Designing a minibinder against NAD-dependent protein deacylase

The target was the NAD-dependent protein deacylase of Ralstonia nicotianae.

Target sequence: MPTAVSDAAAPAQARAWIEAAERVMVLTGAGVSAESGVPTFRDALTGLWARFNPEDLATEAAYREHPRMVWDWYQERRARVSQVQPNPAHLAIAALATRKTVALVTQNVDGLHQRAGSVGVIELHGNLFANKWLDGCGKCDVATAEPGRPPRCAACGAMLRPGVVWFGERLPVVANYRAEEAANTCDVCLVVGTSGMVYPAAGLPGLAKDHGARVIVVNPEPSVLDETADLVIHQPAGVCLPAMLA

Starting minibinder: MLTFEERIREVFERIAERTGEFDYYAEFNLSEEAAPIALAFLKAYGTEEDIEEVRRVIEEDARR

Computed backbone of the complex, before any changes:
Amino acid sequence: MPTAVSDAAAPAQARAWIEAAERVMVLTGAGVSAESGVPTFRDALTGLWARFNPEDLATEAAYREHPRMVWDWYQERRARVSQVQPNPAHLAIAALATRKTVALVTQNVDGLHQRAGSVGVIELHGNLFANKWLDGCGKCDVATAEPGRPPRCAACGAMLRPGVVWFGERLPVVANYRAEEAANTCDVCLVVGTSGMVYPAAGLPGLAKDHGARVIVVNPEPSVLDETADLVIHQPAGVCLPAMLA
Amino acid sequence: MLTFEERIREVFERIAERTGEFDYYAEFNLSEEAAPIALAFLKAYGTEEDIEEVRRVIEEDARR
């Protein structure tokens, strides 16, 4: 068996495998949303570093110590992400699900898959636009929060927090289980816009292959996942997915 | 030549191998969300040498 094919025939071969599949798993990472203009890791790290800031922005402890500052930072990110639009790759994935059984697993928190029309999206790292109680009492609805920086429950004083996974927190248990189930049962695993550096998502294509799936990797640059793939396409997702998935 | 992201990843892989901390749920490739998580990881588990290497990567990138 060839380990990977990267040539002009690859999109047509990918299409053929997807058309023959009963169950398609699609795994997406930051690369798919970067084409929509979501700010990059490099820009964010450089900006945070330049401040020489001792405060962490993605830990529970930092939020308890500096809730207003952390909340404001997430509100700024929400505002920026709200101004970008789903791109043709997001739309193509959503459209595929109307005619194939698709399990969509994403490392992204930006909600762009949902805005493109995808339903049942498995969000491994949570969702930037979700809120949850920092200290849930089990009785308060997040909809009852009074405006604030952060909002608080008028009844019990509980603070809201962003619904993303922070450093040291467990990944959502149900999402992780559903992602592994999708990998174990799919006929094709289509990997879009991830370098394969972040676990547990990085392990899913290998798991799918071990269970007999064809692995297709779409990423504009070579990645460690190229060695796992049965087919590799080094093109921007927004360029190749519309035709490949139509 | 290693990209900015690849150079940062090598530091974190070295830290992870040394410490046994395998909580890699943060995405380091292109995601803005990964940046503050990467800093938290570096602060929690990095040595002064690790921190200096990250600083060097950032400074070299800024000169480009």

All structures and binding outcomes here were computed, and none was measured in an experiment.

The first candidate was E5D+F28I+S31T, with one substitution in the binder's first helix and two in a loop. The starting design had no reliable pose, so the old residues had no contacts to read. For this trio, predicted binding was lower. The candidate could not be placed reliably either, leaving the drop unexplained, and the start remained the current lead.

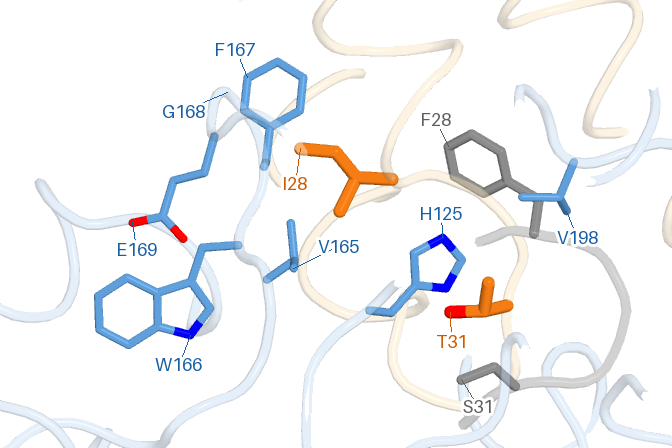
F28I and S31T near target H125, F167 and V198, with the old binder laid onto the new pose, old side chains in gray, new ones in orange and target residues in blue. These views use one predicted model apiece and draw its polar contacts as dashes; the discussion ignores those that don't recur across predictions.

S31F+A35Y put aromatic rings in place of two small residues, in the loop and helix 3. Predicted binding went down. There was still no trustworthy pose to suggest why, and the pair was dropped.

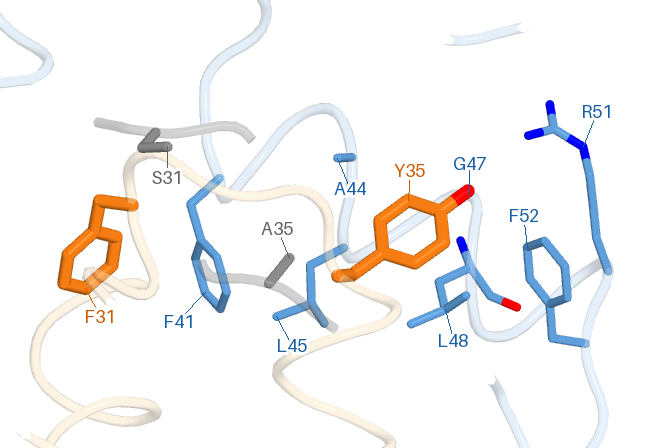
A35Y and S31F near target F41, A44, L45 and L48.

E5D+Y25S+L30F shortened side chains in helices 1 and 2 and made a loop leucine aromatic. There was reason to expect weaker binding than with the starting design. Again no dependable contacts emerged, and the current lead stood.

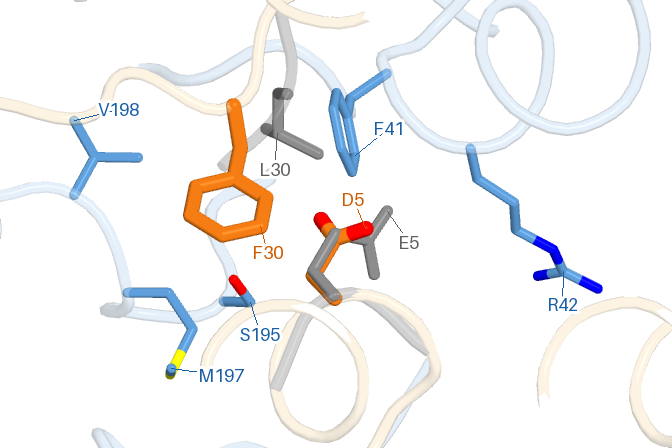
L30F and E5D near target F41, R42 and M197, with the old binder laid onto the new pose.

E27Q+L30F+S31T removed a charge from helix 2 and combined two loop substitutions already tried apart. For this set, predicted binding was higher, and it became the current lead. A credible pose appeared, with binder F30 against target F41 and binder T31 against target A30, while Q27 made no consistent contact. Pairing the two phenylalanines may have helped seat the loop, but L30F and S31T had each been in a losing candidate, so no single substitution could take the credit.

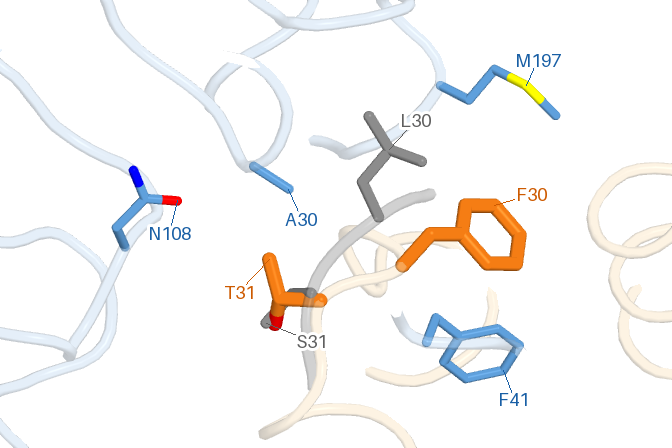
L30F and S31T near target A30, F41 and N108, with the old binder laid onto the new pose.

F28V+I58F changed a loop phenylalanine that grazed target M197 and V198, and a helix 4 isoleucine that rested on target L45 and W49. Predicted binding fell sharply, and the pose became uncertain. A rigid ring may have been too bulky at position 58, though the smaller residue at 28 could also have contributed.

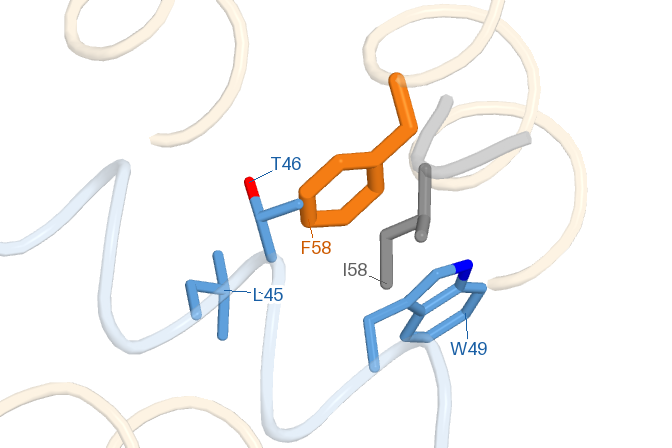
I58F near target L45, T46 and W49.

R9F+E33Q replaced two charged residues. Binder R9 in helix 1 lay against target M197, while E33 in helix 3 formed a salt bridge with target R77 and touched target V109 and V164. There was reason to expect much stronger binding, and both substitutions were carried forward.

F9 reached target V198 as well as M197, a greasy patch that probably suited a ring better than an arginine. Q33 sat against target Y74, R77 and V164, hydrogen bonding to that arginine and to the backbone of target V165. An amide both donates and accepts hydrogen bonds, which may have made up for the lost salt bridge. Elsewhere, binder Q27 met target V165, and binder R64 came near the like-charged target R42. The effects of the two substitutions could not be separated.

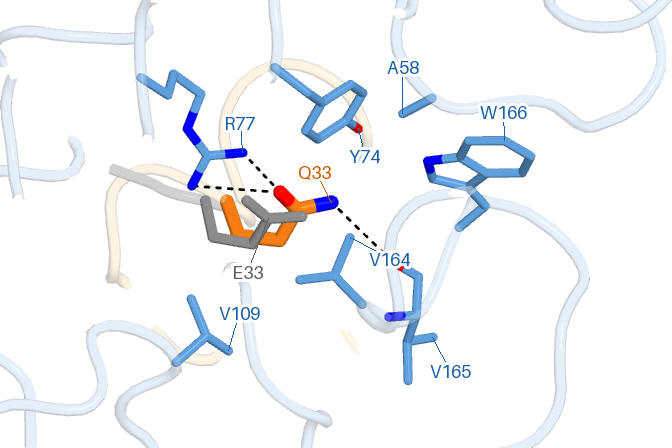
E33Q near target Y74, R77, V164 and V165.

A26L+A35W enlarged two alanines. A26 in helix 2 only skimmed target H125, L171, Y199 and P200, whereas A35 was tucked against target F41, A44 and L45. For this pair, predicted binding was far lower, with no reliable pose. Tryptophan probably needed more room than position 35 offered, although the leucine could not be cleared of blame.

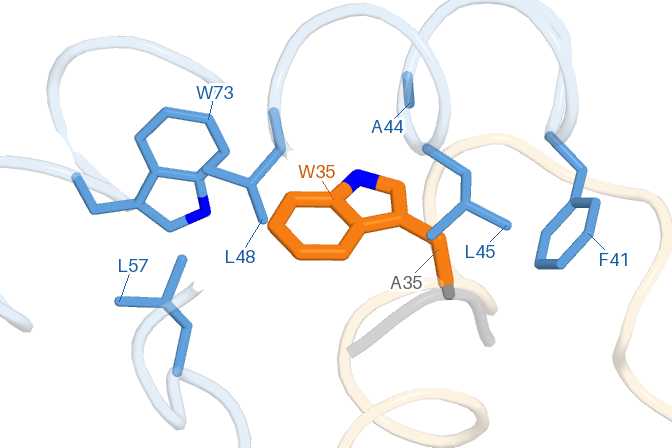
A35W near target F41, A44, L45 and L48.

E5W+I51M altered a helix 1 glutamate lying on target F41 and a helix 4 isoleucine lying on target W49. Modelled binding went down steeply. Both new residues kept those partners, but binder F4 and I8 lost target F41, and binder E6 lost target M197. The tryptophan may have pushed helix 1 away, a cost that new contacts from binder Q27, T31 and Q33 apparently did not repay.

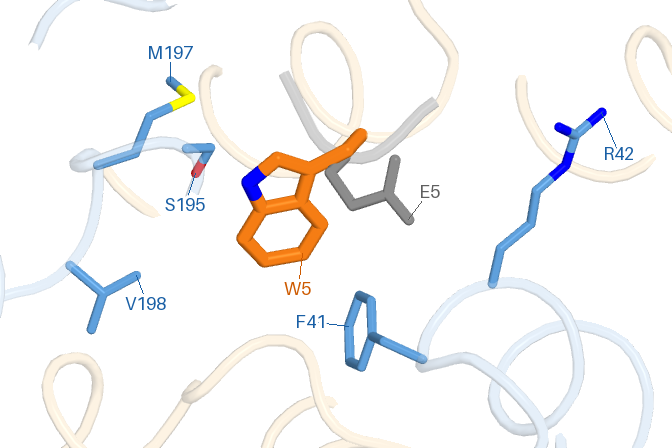
E5W near target F41, R42 and M197.

T31W+A35W introduced two tryptophans. T31 had brushed target A30, F41, Q107 and N108, and A35 had nestled against target F41, A44 and L45. There was reason to expect far weaker binding, and the binder could no longer be placed with confidence. Crowding at position 35 would fit both losses involving A35W and the earlier one involving A35Y, though neither substitution was tried alone.

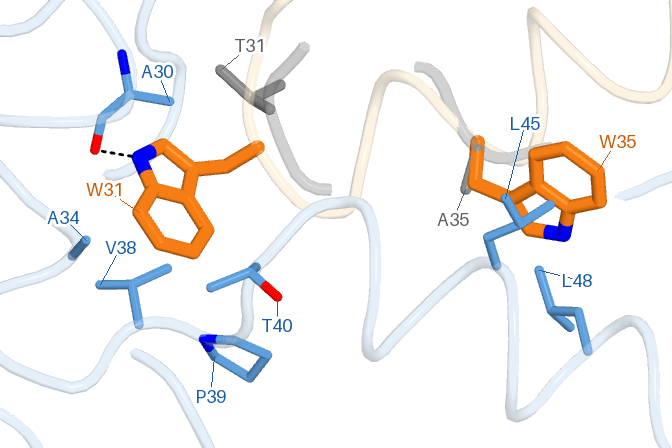
T31W and A35W near target A30, P39, L45 and L48.

Q33F+P36I+I37Y reworked helix 3. Q33 had hydrogen bonded to target R77 and V165, P36 had fitted among target L48, L57, A58 and W73, and I37 had leaned on target W166 and F167. For this candidate, computed binding was much lower.

F33 found hydrophobic neighbors, including target W73, V109 and L128, but gave up the glutamine's hydrogen bonds. I36 lost target A58, which Y37 picked up along with a hydrogen bond to the backbone of target V165. Binder E32 also stopped packing against target R77. Depriving that arginine of a polar partner was one plausible cause.

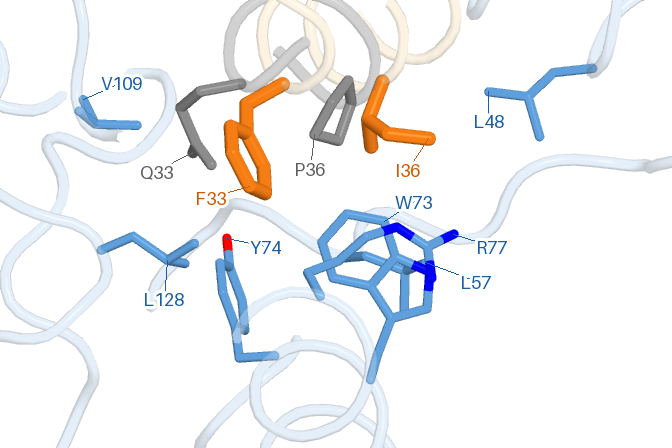
Q33F and P36I near target L48, W73, Y74 and R77.

N29D+I37L+A40V made subtler changes. Loop residue N29 had touched target H125 and hydrogen bonded to the backbone of target Q107, while I37 and A40 both met target F167. Predicted binding went down. L37 added target A58 and V40 added target D56 and T59, but D29 traded the backbone bond for one to target H125, and binder F9, Q27 and A44 each lost a contact. Aspartate cannot donate a hydrogen bond as asparagine does, and the extra bulk at 40 may have nudged the binder out of place.

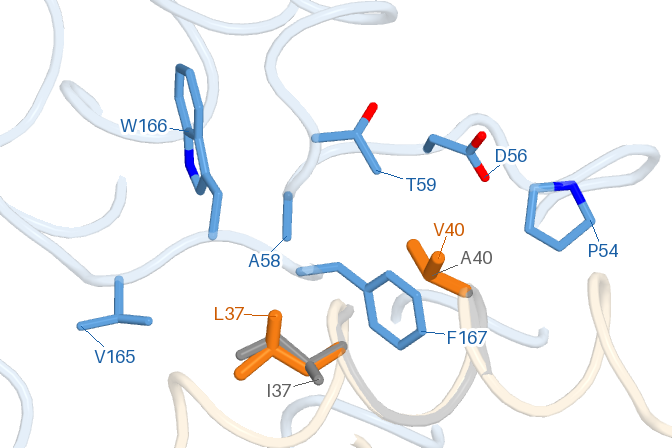
I37L and A40V near target D56, A58, T59 and F167.

F30V+E32Y+P36W changed the loop and the start of helix 3. F30 had covered target F41, M197 and V198, E32 had formed a salt bridge with target R77, and P36 had sat among target L48, L57, A58 and W73. There was reason to expect much weaker binding. No dependable pose remained to show whether the lost ring, the lost charge or the added bulk mattered most, and the R9F+E33Q design stayed the current lead.

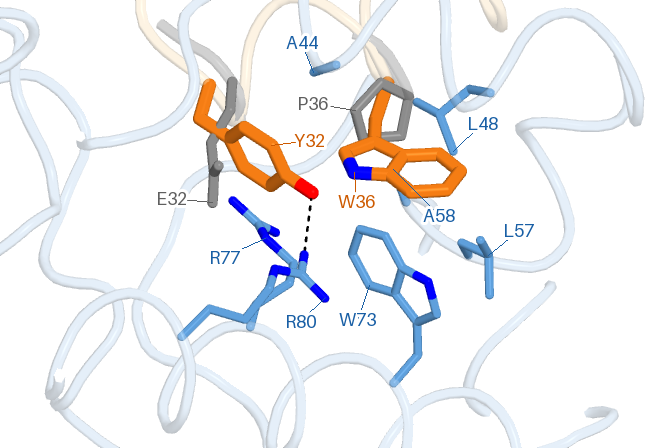
E32Y and P36W near target L48, W73, R77 and R80.

E5D+A34G+A38F changed three residues that all touched target F41. For this combination, predicted binding was higher, and it became the current lead. D5 and G34 kept only glancing contact, while F38 lay against target F41 and L45. Binder N29 gained a hydrogen bond to target H125, though Q33 lost its bond to target V165. The new ring may have filled hydrophobic space as the other two residues drew back, but that remained an inference, since all three changed together.

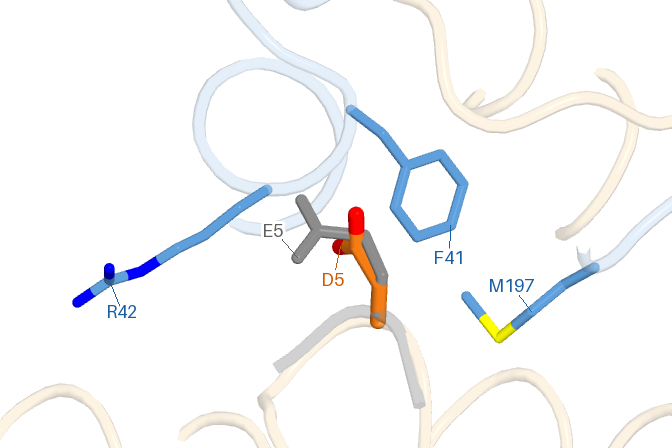
E5D near target F41, R42 and M197.

F28I+A44R replaced a loop ring that now rested on target F41 and V198, and a helix 3 alanine beside target F167. Predicted binding stayed about where it was, so the current lead was kept. I28 only grazed target V198, and R44 retained target F167. Gains elsewhere, including the restored bond from binder Q33 to target V165, may have offset the lost packing.

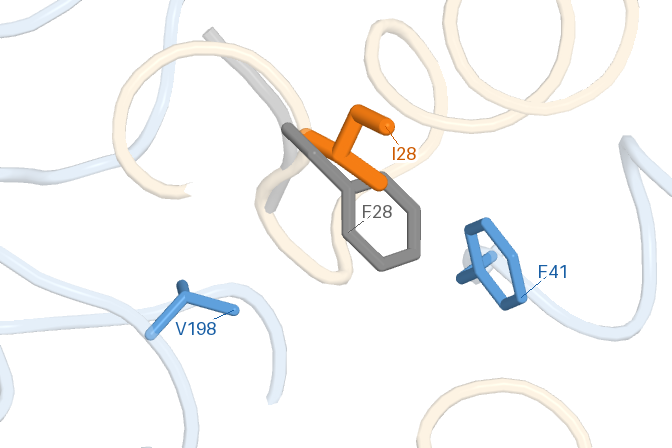
F28I near target F41 and V198.

The best design overall carried E5D+R9F+E27Q+L30F+S31T+E33Q+A34G+A38F. It had a confidently modelled interface and was predicted to bind far better than the start.

Final sequence: MLTFDERIFEVFERIAERTGEFDYYAQFNFTEQGAPIFLAFLKAYGTEEDIEEVRRVIEEDARR

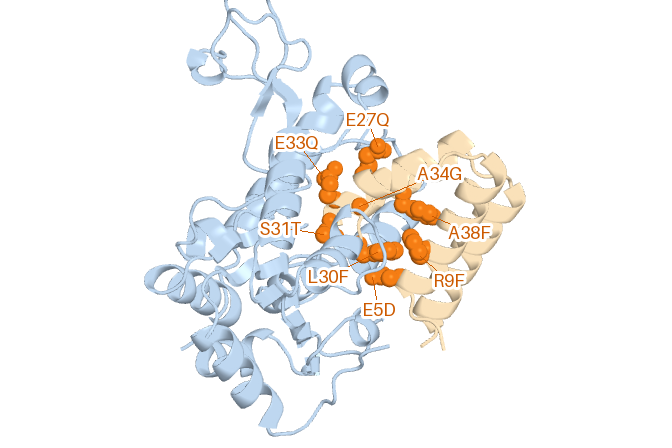
The whole final complex, with the target in pale blue, the binder in pale orange and side chains that differ from the start as orange spheres.

The predictions favored hydrophobic cover for target F41, L45, M197 and V198, supplied by binder phenylalanines at 4, 9, 30 and 38 along with I8. Binder L39, L42, I51, V54 and I58 gathered around target W49, while binder Y24, I37, F41 and Y45 helped enclose target F167. The polar positions called for amides at binder 27, 29 and 33, bonding respectively to the target's G168 and E169 backbone, its Q107 backbone and H125, and its Y74 and R77. Salt bridges joined binder E32 to target R77 and R80, binder K43 to target D56, and binder D61 to target R42.

Because substitutions always came in groups, the cautions are tentative. The predictions disfavored candidates with large rings at binder positions 5, 31, 35, 36 or 58, and those that swapped the polar residues at 32 or 33 for aromatics. They favored rings over the target's hydrophobic patches, compact residues such as T31, A35 and P36 where the fit appeared close, and polar partners around target R77.